Student: Which surface of this Chloroflexota histidine phosphatase family protein does the minibinder cover?

Target: MSTTFCMIRHGQTDWNLQRRYQGQIDIPLNSKGLLQAKNAFLTLQGQVFEALYSSDLQRALQTAAEIGRAVNLPVLTDKRLREIHQGDWEGQLIDEVFLTDPDGVNAVYTDPHSIGRPGGESILIVAERVQLCLTDLSMLYNHHKVLVVSHGLAIATAICISRKIPLAETRKYIPNNCELTEIQFPYADDLVNYEKL

Starting binder: MKALNEAIEKYGDTDDPQSKKSFKAFQKRLEQAVEKNKKLKKEKGGSDDIEDFTDEELEALEKDIELAAFIFLDMMEMPNYFN

Modelled complex:
């Protein structure tokens, strides 16, 4: 046995509601998102956590701050927990990009694992940095539970790798805002070559 | 054209303002796919009338339309994917 990561996606933002690509743009929680963050502790009751880590993006930090207050832990940050960099799509409406960059959208849907957004990241790059972060944390917190506040696609890559699901299917495993997902680390196998998943 | 038929059935007559807006974007995307395939045939020296498309050219157009429809359905039904 190893480290149990309790991963939580940040609360809702206005750009979630507007259907606008966020990526690494530093959008804060909206009022519903803040309420979600304050209530997220309810799913954590009866458990003991050794540490709380978060993406350094504001929406994740705000969520982590509410959780940390409830479980009496300081928030530590790691940039490797950030969301996928959406590149040129950041700030644009999904419907706008669907029309203005159809070739880019088609390419990402056809090969979502390897094809990066122009000026941004691929799913593979996100998976690599998230796995490096979880590896480092597992060496510090062996036999403990660690809270990790992160983002939709970032958490989805960890879910896929932990369950031996191909990274091309990552979009199917994005958790809801403030949804908790438990991941054991290291996984059942040694480090899996996630390029082949 | 299974994905196209599903998209039209689910969203073609919606009253929801956001779904209406997104379906209009989808319709525009379909027009783009048709125009792209007409342009490709014209660049190869052929007629760009759809009636003059070979079975292979029609199949390529249908694949573009189906891919656009699959993406549209994911956009409507997997809102988490966008963040």
């Amino acid at each position: 046995m190893s480290t149990t990561f309790c991963m939580i996606r940040h609360g809702q933002t206005d750009w979630n509601l507007q259907r606008r690509y966020q990526g690494q743009i530093d959008i804060p929680l909206n009022s519903k998102g803040l309420l979600q963050a304050k209530n997220a502790f309810l799913t954590l009751q009866g458990q003991v956590f050794e540490a709380l880590y978060s993406s350094d993006l504001q929406r994740a930090l705000q969520t982590a701050a509410e959780i940390g207050r409830a479980v009496n832990l300081p928030v530590l940050t790691d940039k490797r927990l950030r969301e996928i960099h959406q590149g040129d799509w950041e700030g644009q409406l999904i419907d706008e990009v669907f029309l203005t960059d159809p070739d880019g959208v088609n390419a990402v849907y056809t090969d979502p694992h390897s094809i990066g957004r122009p000026g941004g990241e691929s799913i593979l790059i996100v998976a690599e940095r998230v796995q490096l972060c979880l590896t480092d944390l597992s060496m510090l917190y062996n036999h403990h539970k660690v809270l990790v506040v992160s983002h939709g696609l970032a958490i989805a890559t960890a879910i896929c790798i932990s369950r031996k699901i191909p990274l091309a299917e990552t979009r199917k495993y994005i958790p809801n805002n403030c949804e908790l997902t438990e991941i054991q680390f290291p996984y059942a196998d040694d480090l899996v070559n996630y390029e082949k998943l | 054209m299974k994905a196209l038929n599903e998209a039209i059935e689910k969203y073609g007559d919606t009253d929801d303002p956001q779904s209406k807006k997104s379906f209009k974007a989808f319709q525009k995307r379909l027009e783009q796919a048709v125009e792209k395939n007409k342009k490709l045939k014209k660049e190869k020296g052929g007629s760009d009338d759809i009636e003059d498309f070979t079975d292979e050219e029609l199949e390529a157009l249908e694949k573009d339309i189906e891919l656009a429809a699959f993406i549209f359905l994911d956009m409507m039904e997997m809102p988490n994917y966008f963040n």

Tutor: Its second and third helices cover a largely hydrophobic patch around the target's I94, F98, L99 and Y109, while its tail reaches among the target's R9, R19, R20 and R171. All structures and binding outcomes here are computed, not measured.

Student: What happens if the binder changes F to I at position 26 and N to S at 83?

Tutor: The modelled interaction gets much weaker. I26 still meets the target's F98, but the shorter S83 loses hydrogen bonds to the target's R9 and R20, possibly loosening the tail.

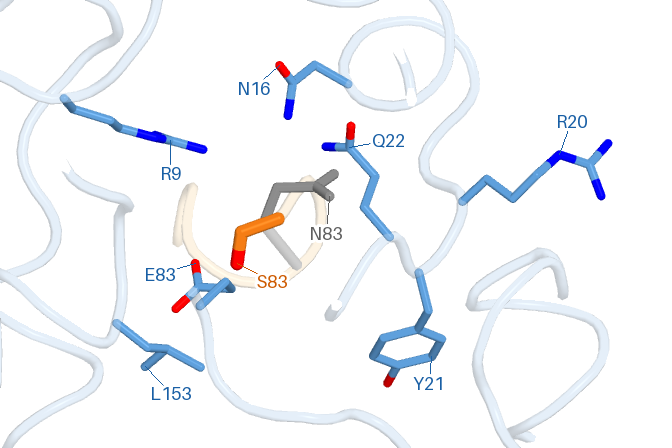
N to S at position 83 near the target's R9 and R20, with the old side chain gray, the new orange and target residues blue. Dashes in these pictures mark polar contacts in a single prediction; a bond that most other predictions lack is treated as absent in the text.

Student: And Q to I at 18, E to A at 43, M to F at 78 and N to T at 83?

Tutor: This variant is expected to be a stronger binder and becomes the baseline. In the tail, F78 lies against the target's K172 as well as R171, and T83 trades asparagine's bonds for packing on R19 and R20 and a backbone bond to Q22. Broader packing may help, though no change is isolated. I18 keeps the contact with the target's R19; position 43 has no steady partner.

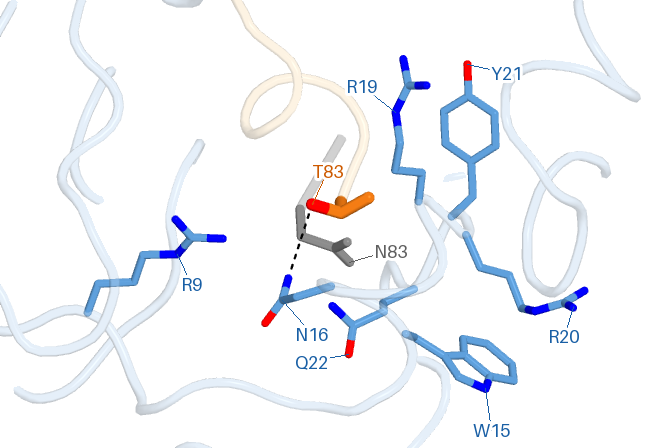
N to T at position 83 beside the target's R19, R20 and Q22.

Student: What about A to G at 25, I to V at 71 and N to K at 80?

Tutor: It is expected to be a much weaker binder. G25 only grazes the target, and V71 no longer reaches its N106. K80 bonds to the target's I174 backbone instead of R9, whose positive charge may repel lysine.

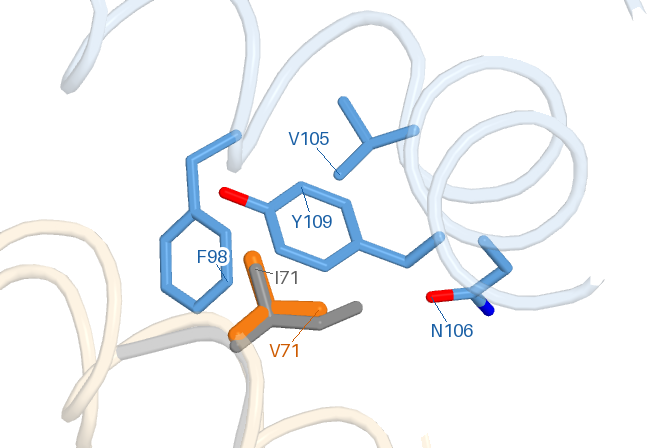
I to V at position 71 near the target's F98 and N106.

Student: F to Y at 72, F to V at 78 and Y to F at 81?

Tutor: The modelled interaction weakens. Y72 retreats from the target's F98, V78 scarcely reaches R171, and F81 gains Y109 but loses L153 and I174. The tail probably fits less snugly.

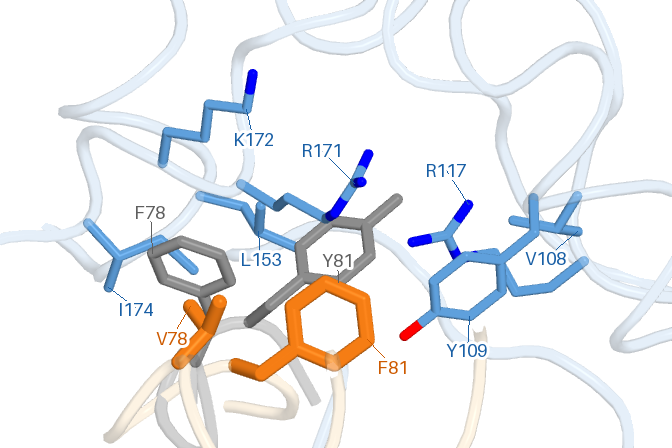
Y to F at position 81 and F to V at 78 near the target's R171 and I174.

Student: How about S to Y at 22, L to H at 67 and Y to E at 81?

Tutor: Expect a much weaker binder. Y22 gives up serine's hydrogen bonds to the target's R19 and D95, and H67 loses T110. E81 keeps only R171, suggesting that a charge cannot replace a ring against the hydrophobic L153 and I174.

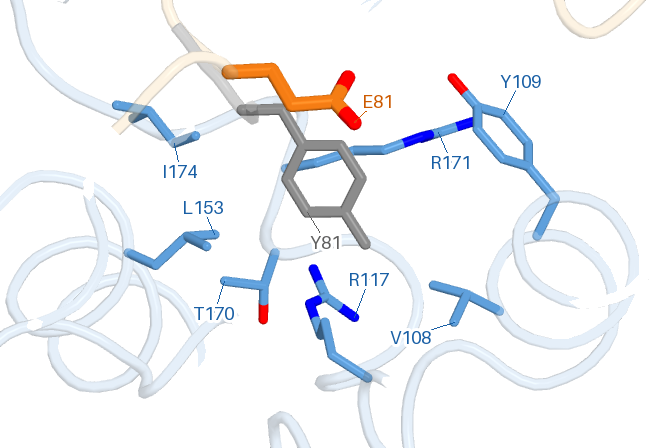
Y to E at position 81 near the target's L153, R171 and I174.

Student: S to T at 22 and N to D at 80?

Tutor: The modelled interaction gets stronger, and both enter the baseline. T22 keeps serine's hydrogen bonds and adds packing on the target's D95. The negatively charged D80 turns a hydrogen bond with the target's R9 into a salt bridge. Either could account for the gain.

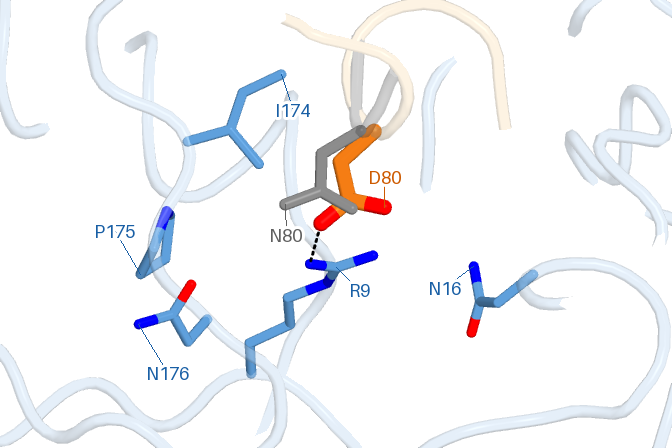
N to D at position 80 beside the target's R9.

Student: A to Y at 25, R to I at 29 and D to I at 74?

Tutor: The modelled interaction becomes far weaker. Y25 adds the target's E96, while I29 swaps P102 for L99. I74 still packs but loses aspartate's hydrogen bond to the target's Y109 and salt bridge to R171, a plausible cost.

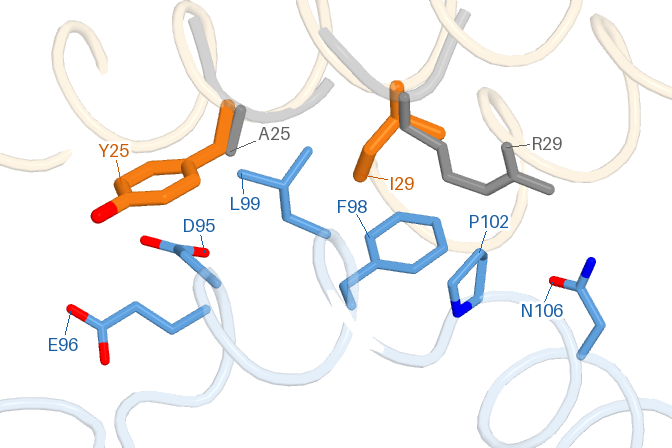
A to Y at position 25 and R to I at 29 near the target's L99 and P102.

Student: What follows from Q to T at 32 and I to V at 71?

Tutor: A weaker binder is expected. Both side chains seem too short: T32 loses the hydrogen bond to the target's L99 backbone, and V71 again misses N106.

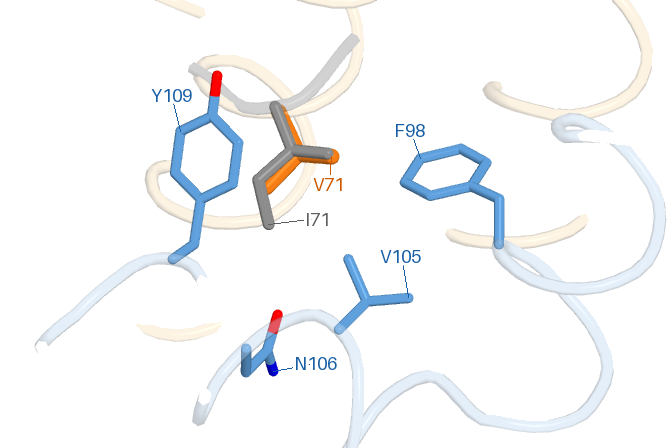
I to V at position 71 facing the target's V105, N106 and Y109.

Student: R to K at 29 and L to A at 67?

Tutor: The modelled interaction gets much weaker. K29 keeps the charge but loses the target's P102, and little A67 leaves N106 and Y109. Reach appears to matter on both helices.

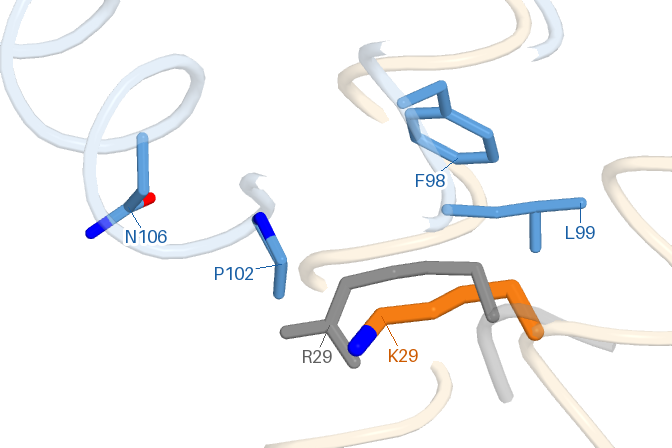
R to K at position 29 near the target's F98 and P102.

Student: K to I at 28, F to M at 70 and M to L at 76?

Tutor: This is expected to be a stronger binder, so all three join the baseline. I28 replaces a charged neighbor of the target's L99 with a hydrophobic one, and flexible M70 settles against Y109, which phenylalanine only brushed. Both may help; position 76 remains marginal to the target's R19.

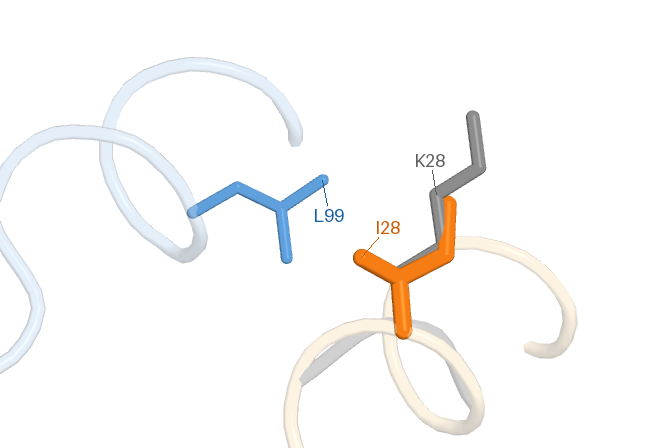
K to I at position 28 beside the target's L99.

Student: A to V at 68, D to S at 74 and F to L at 82?

Tutor: Here the modelled interaction weakens greatly. V68 stays peripheral, and L82 retains the target's Y21 and I94 while adding a backbone bond to Q86. Suspicion falls on S74, which loses the bonds to the target's Y109 and R171.

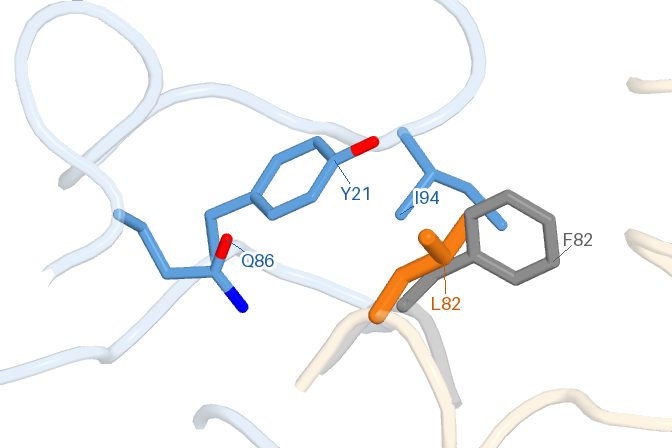
F to L at position 82 near the target's Y21, Q86 and I94.

Student: R to V at 29, F to T at 72, M to Q at 75 and D to Q at 80?

Tutor: It is expected to be a far weaker binder, with no reliable placement from which to read new contacts. Removing methionine from the target's I94 and F98, and the charge facing R9, could both hurt.

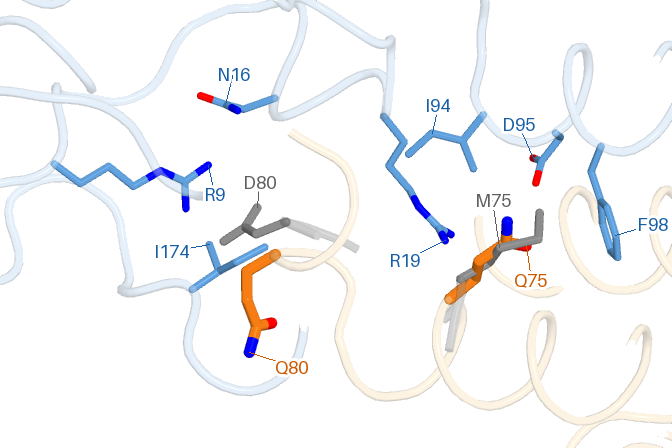
M to Q at position 75 and D to Q at 80, with the target's R9, I94 and F98.

Student: K to D at 36, F to A at 72, D to N at 80 and Y to F at 81?

Tutor: The modelled interaction gets weaker. Positions 36 and 72 had little contact to lose. Likelier causes are N80, which reduces the salt bridge with the target's R9 to a hydrogen bond, and F81, which keeps only R171.

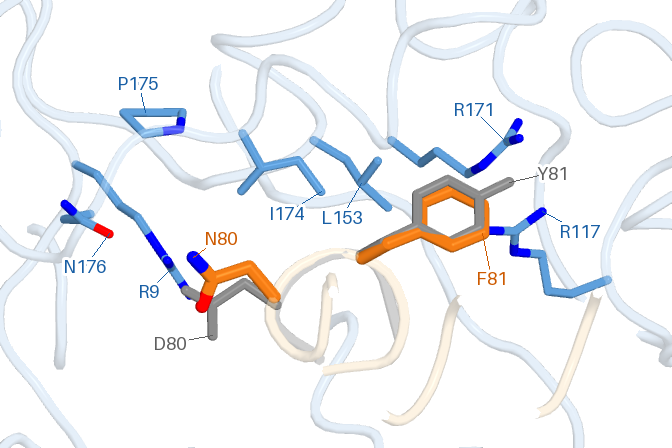
Y to F at position 81 and D to N at 80 near the target's R171 and R9.

Student: I to L at 18, A to D at 25 and Y to F at 81?

Tutor: This variant is expected to be a weaker binder. L18 still meets the target's R19, but D25 brings negative charge close to the target's D95, probably causing repulsion. F81 loses the target's I123.

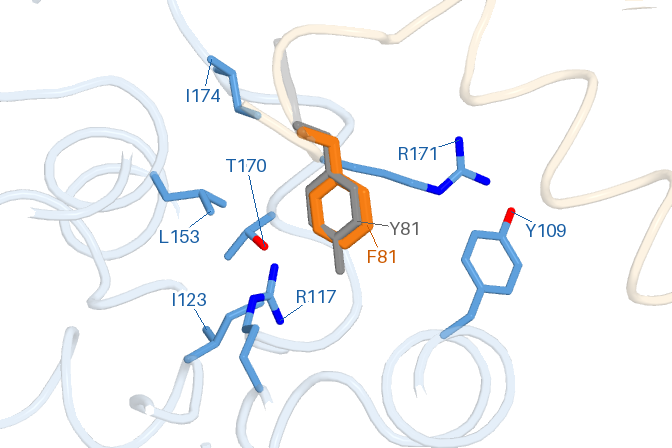
Y to F at position 81 near the target's I123, L153 and R171.

Student: A to K at 25, M to V at 75 and F to Y at 78?

Tutor: The modelled interaction is much weaker. K25 and Y78 keep their partners, so their contacts explain little. The shorter V75 loses the target's D95 and F98, and the binder's T22 also loses D95, suggesting a poorer fit there.

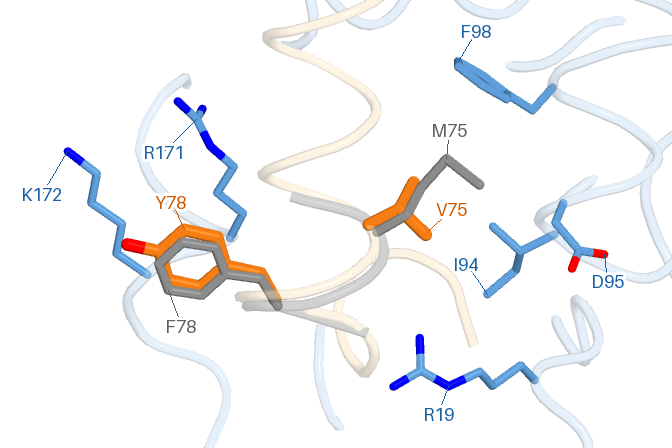
M to V at position 75 and F to Y at 78, with the target's F98 and R171.

Student: K to V at 21, I to Y at 71 and M to L at 75?

Tutor: A much weaker binder is expected. V21 stays peripheral, and L75 loses the target's D95. Y71 loses N106 but gains hydrogen bonds to the target's Y21 and I94 backbone. Its bulk may shift the binder, whose T83 loses contacts.

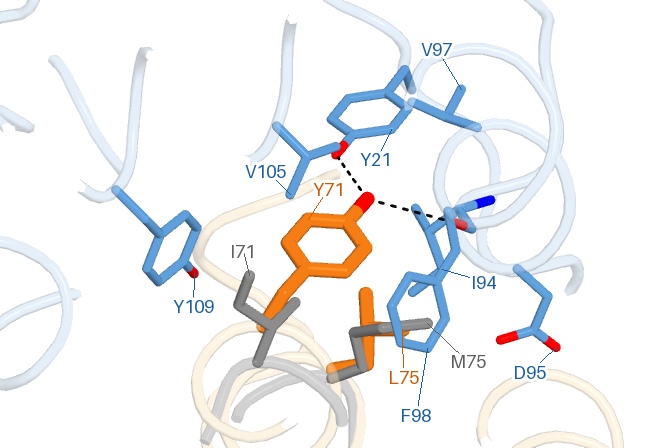
I to Y at position 71 and M to L at 75 near the target's Y21, I94 and F98.

Student: Which design comes out best?

Tutor: The baseline carrying I18, T22, I28, A43, M70, L76, F78, D80 and T83. It is expected to be a much stronger binder than the start, with a confidently predicted interface.

Final binder: MKALNEAIEKYGDTDDPISKKTFKAFQIRLEQAVEKNKKLKKAKGGSDDIEDFTDEELEALEKDIELAAMIFLDMLEFPDYFT

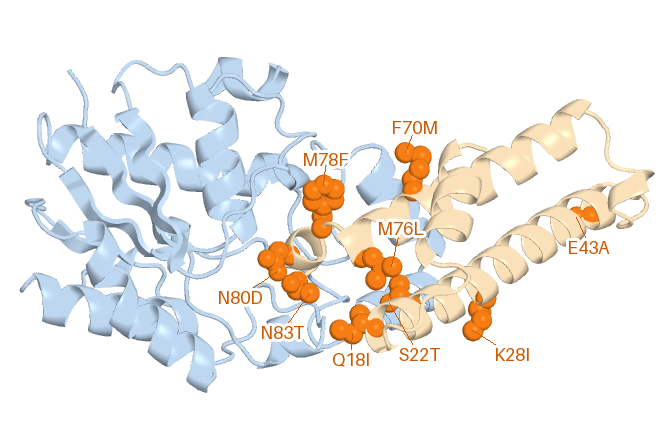
The final complex, with the target pale blue, the binder pale orange and changed side chains as orange spheres.

Student: So what does this target want?

Tutor: The predictions favor hydrophobic side chains over its helical patch: binder F26, I28, L67, M70, I71 and M75. They favor a small A25, a hydrogen-bonding T22, and the reach of R29 and Q32. Acids at binder positions 74 and 80 pair with the target's R171 and R9, while F78, Y81 and T83 seat the tail.

Since changes come in groups, individual credit is uncertain. Still, the predictions argue against removing those acids, shortening 67, 71 or 75, enlarging 71, replacing tyrosine at 81, or putting an acid at 25 beside the target's D95.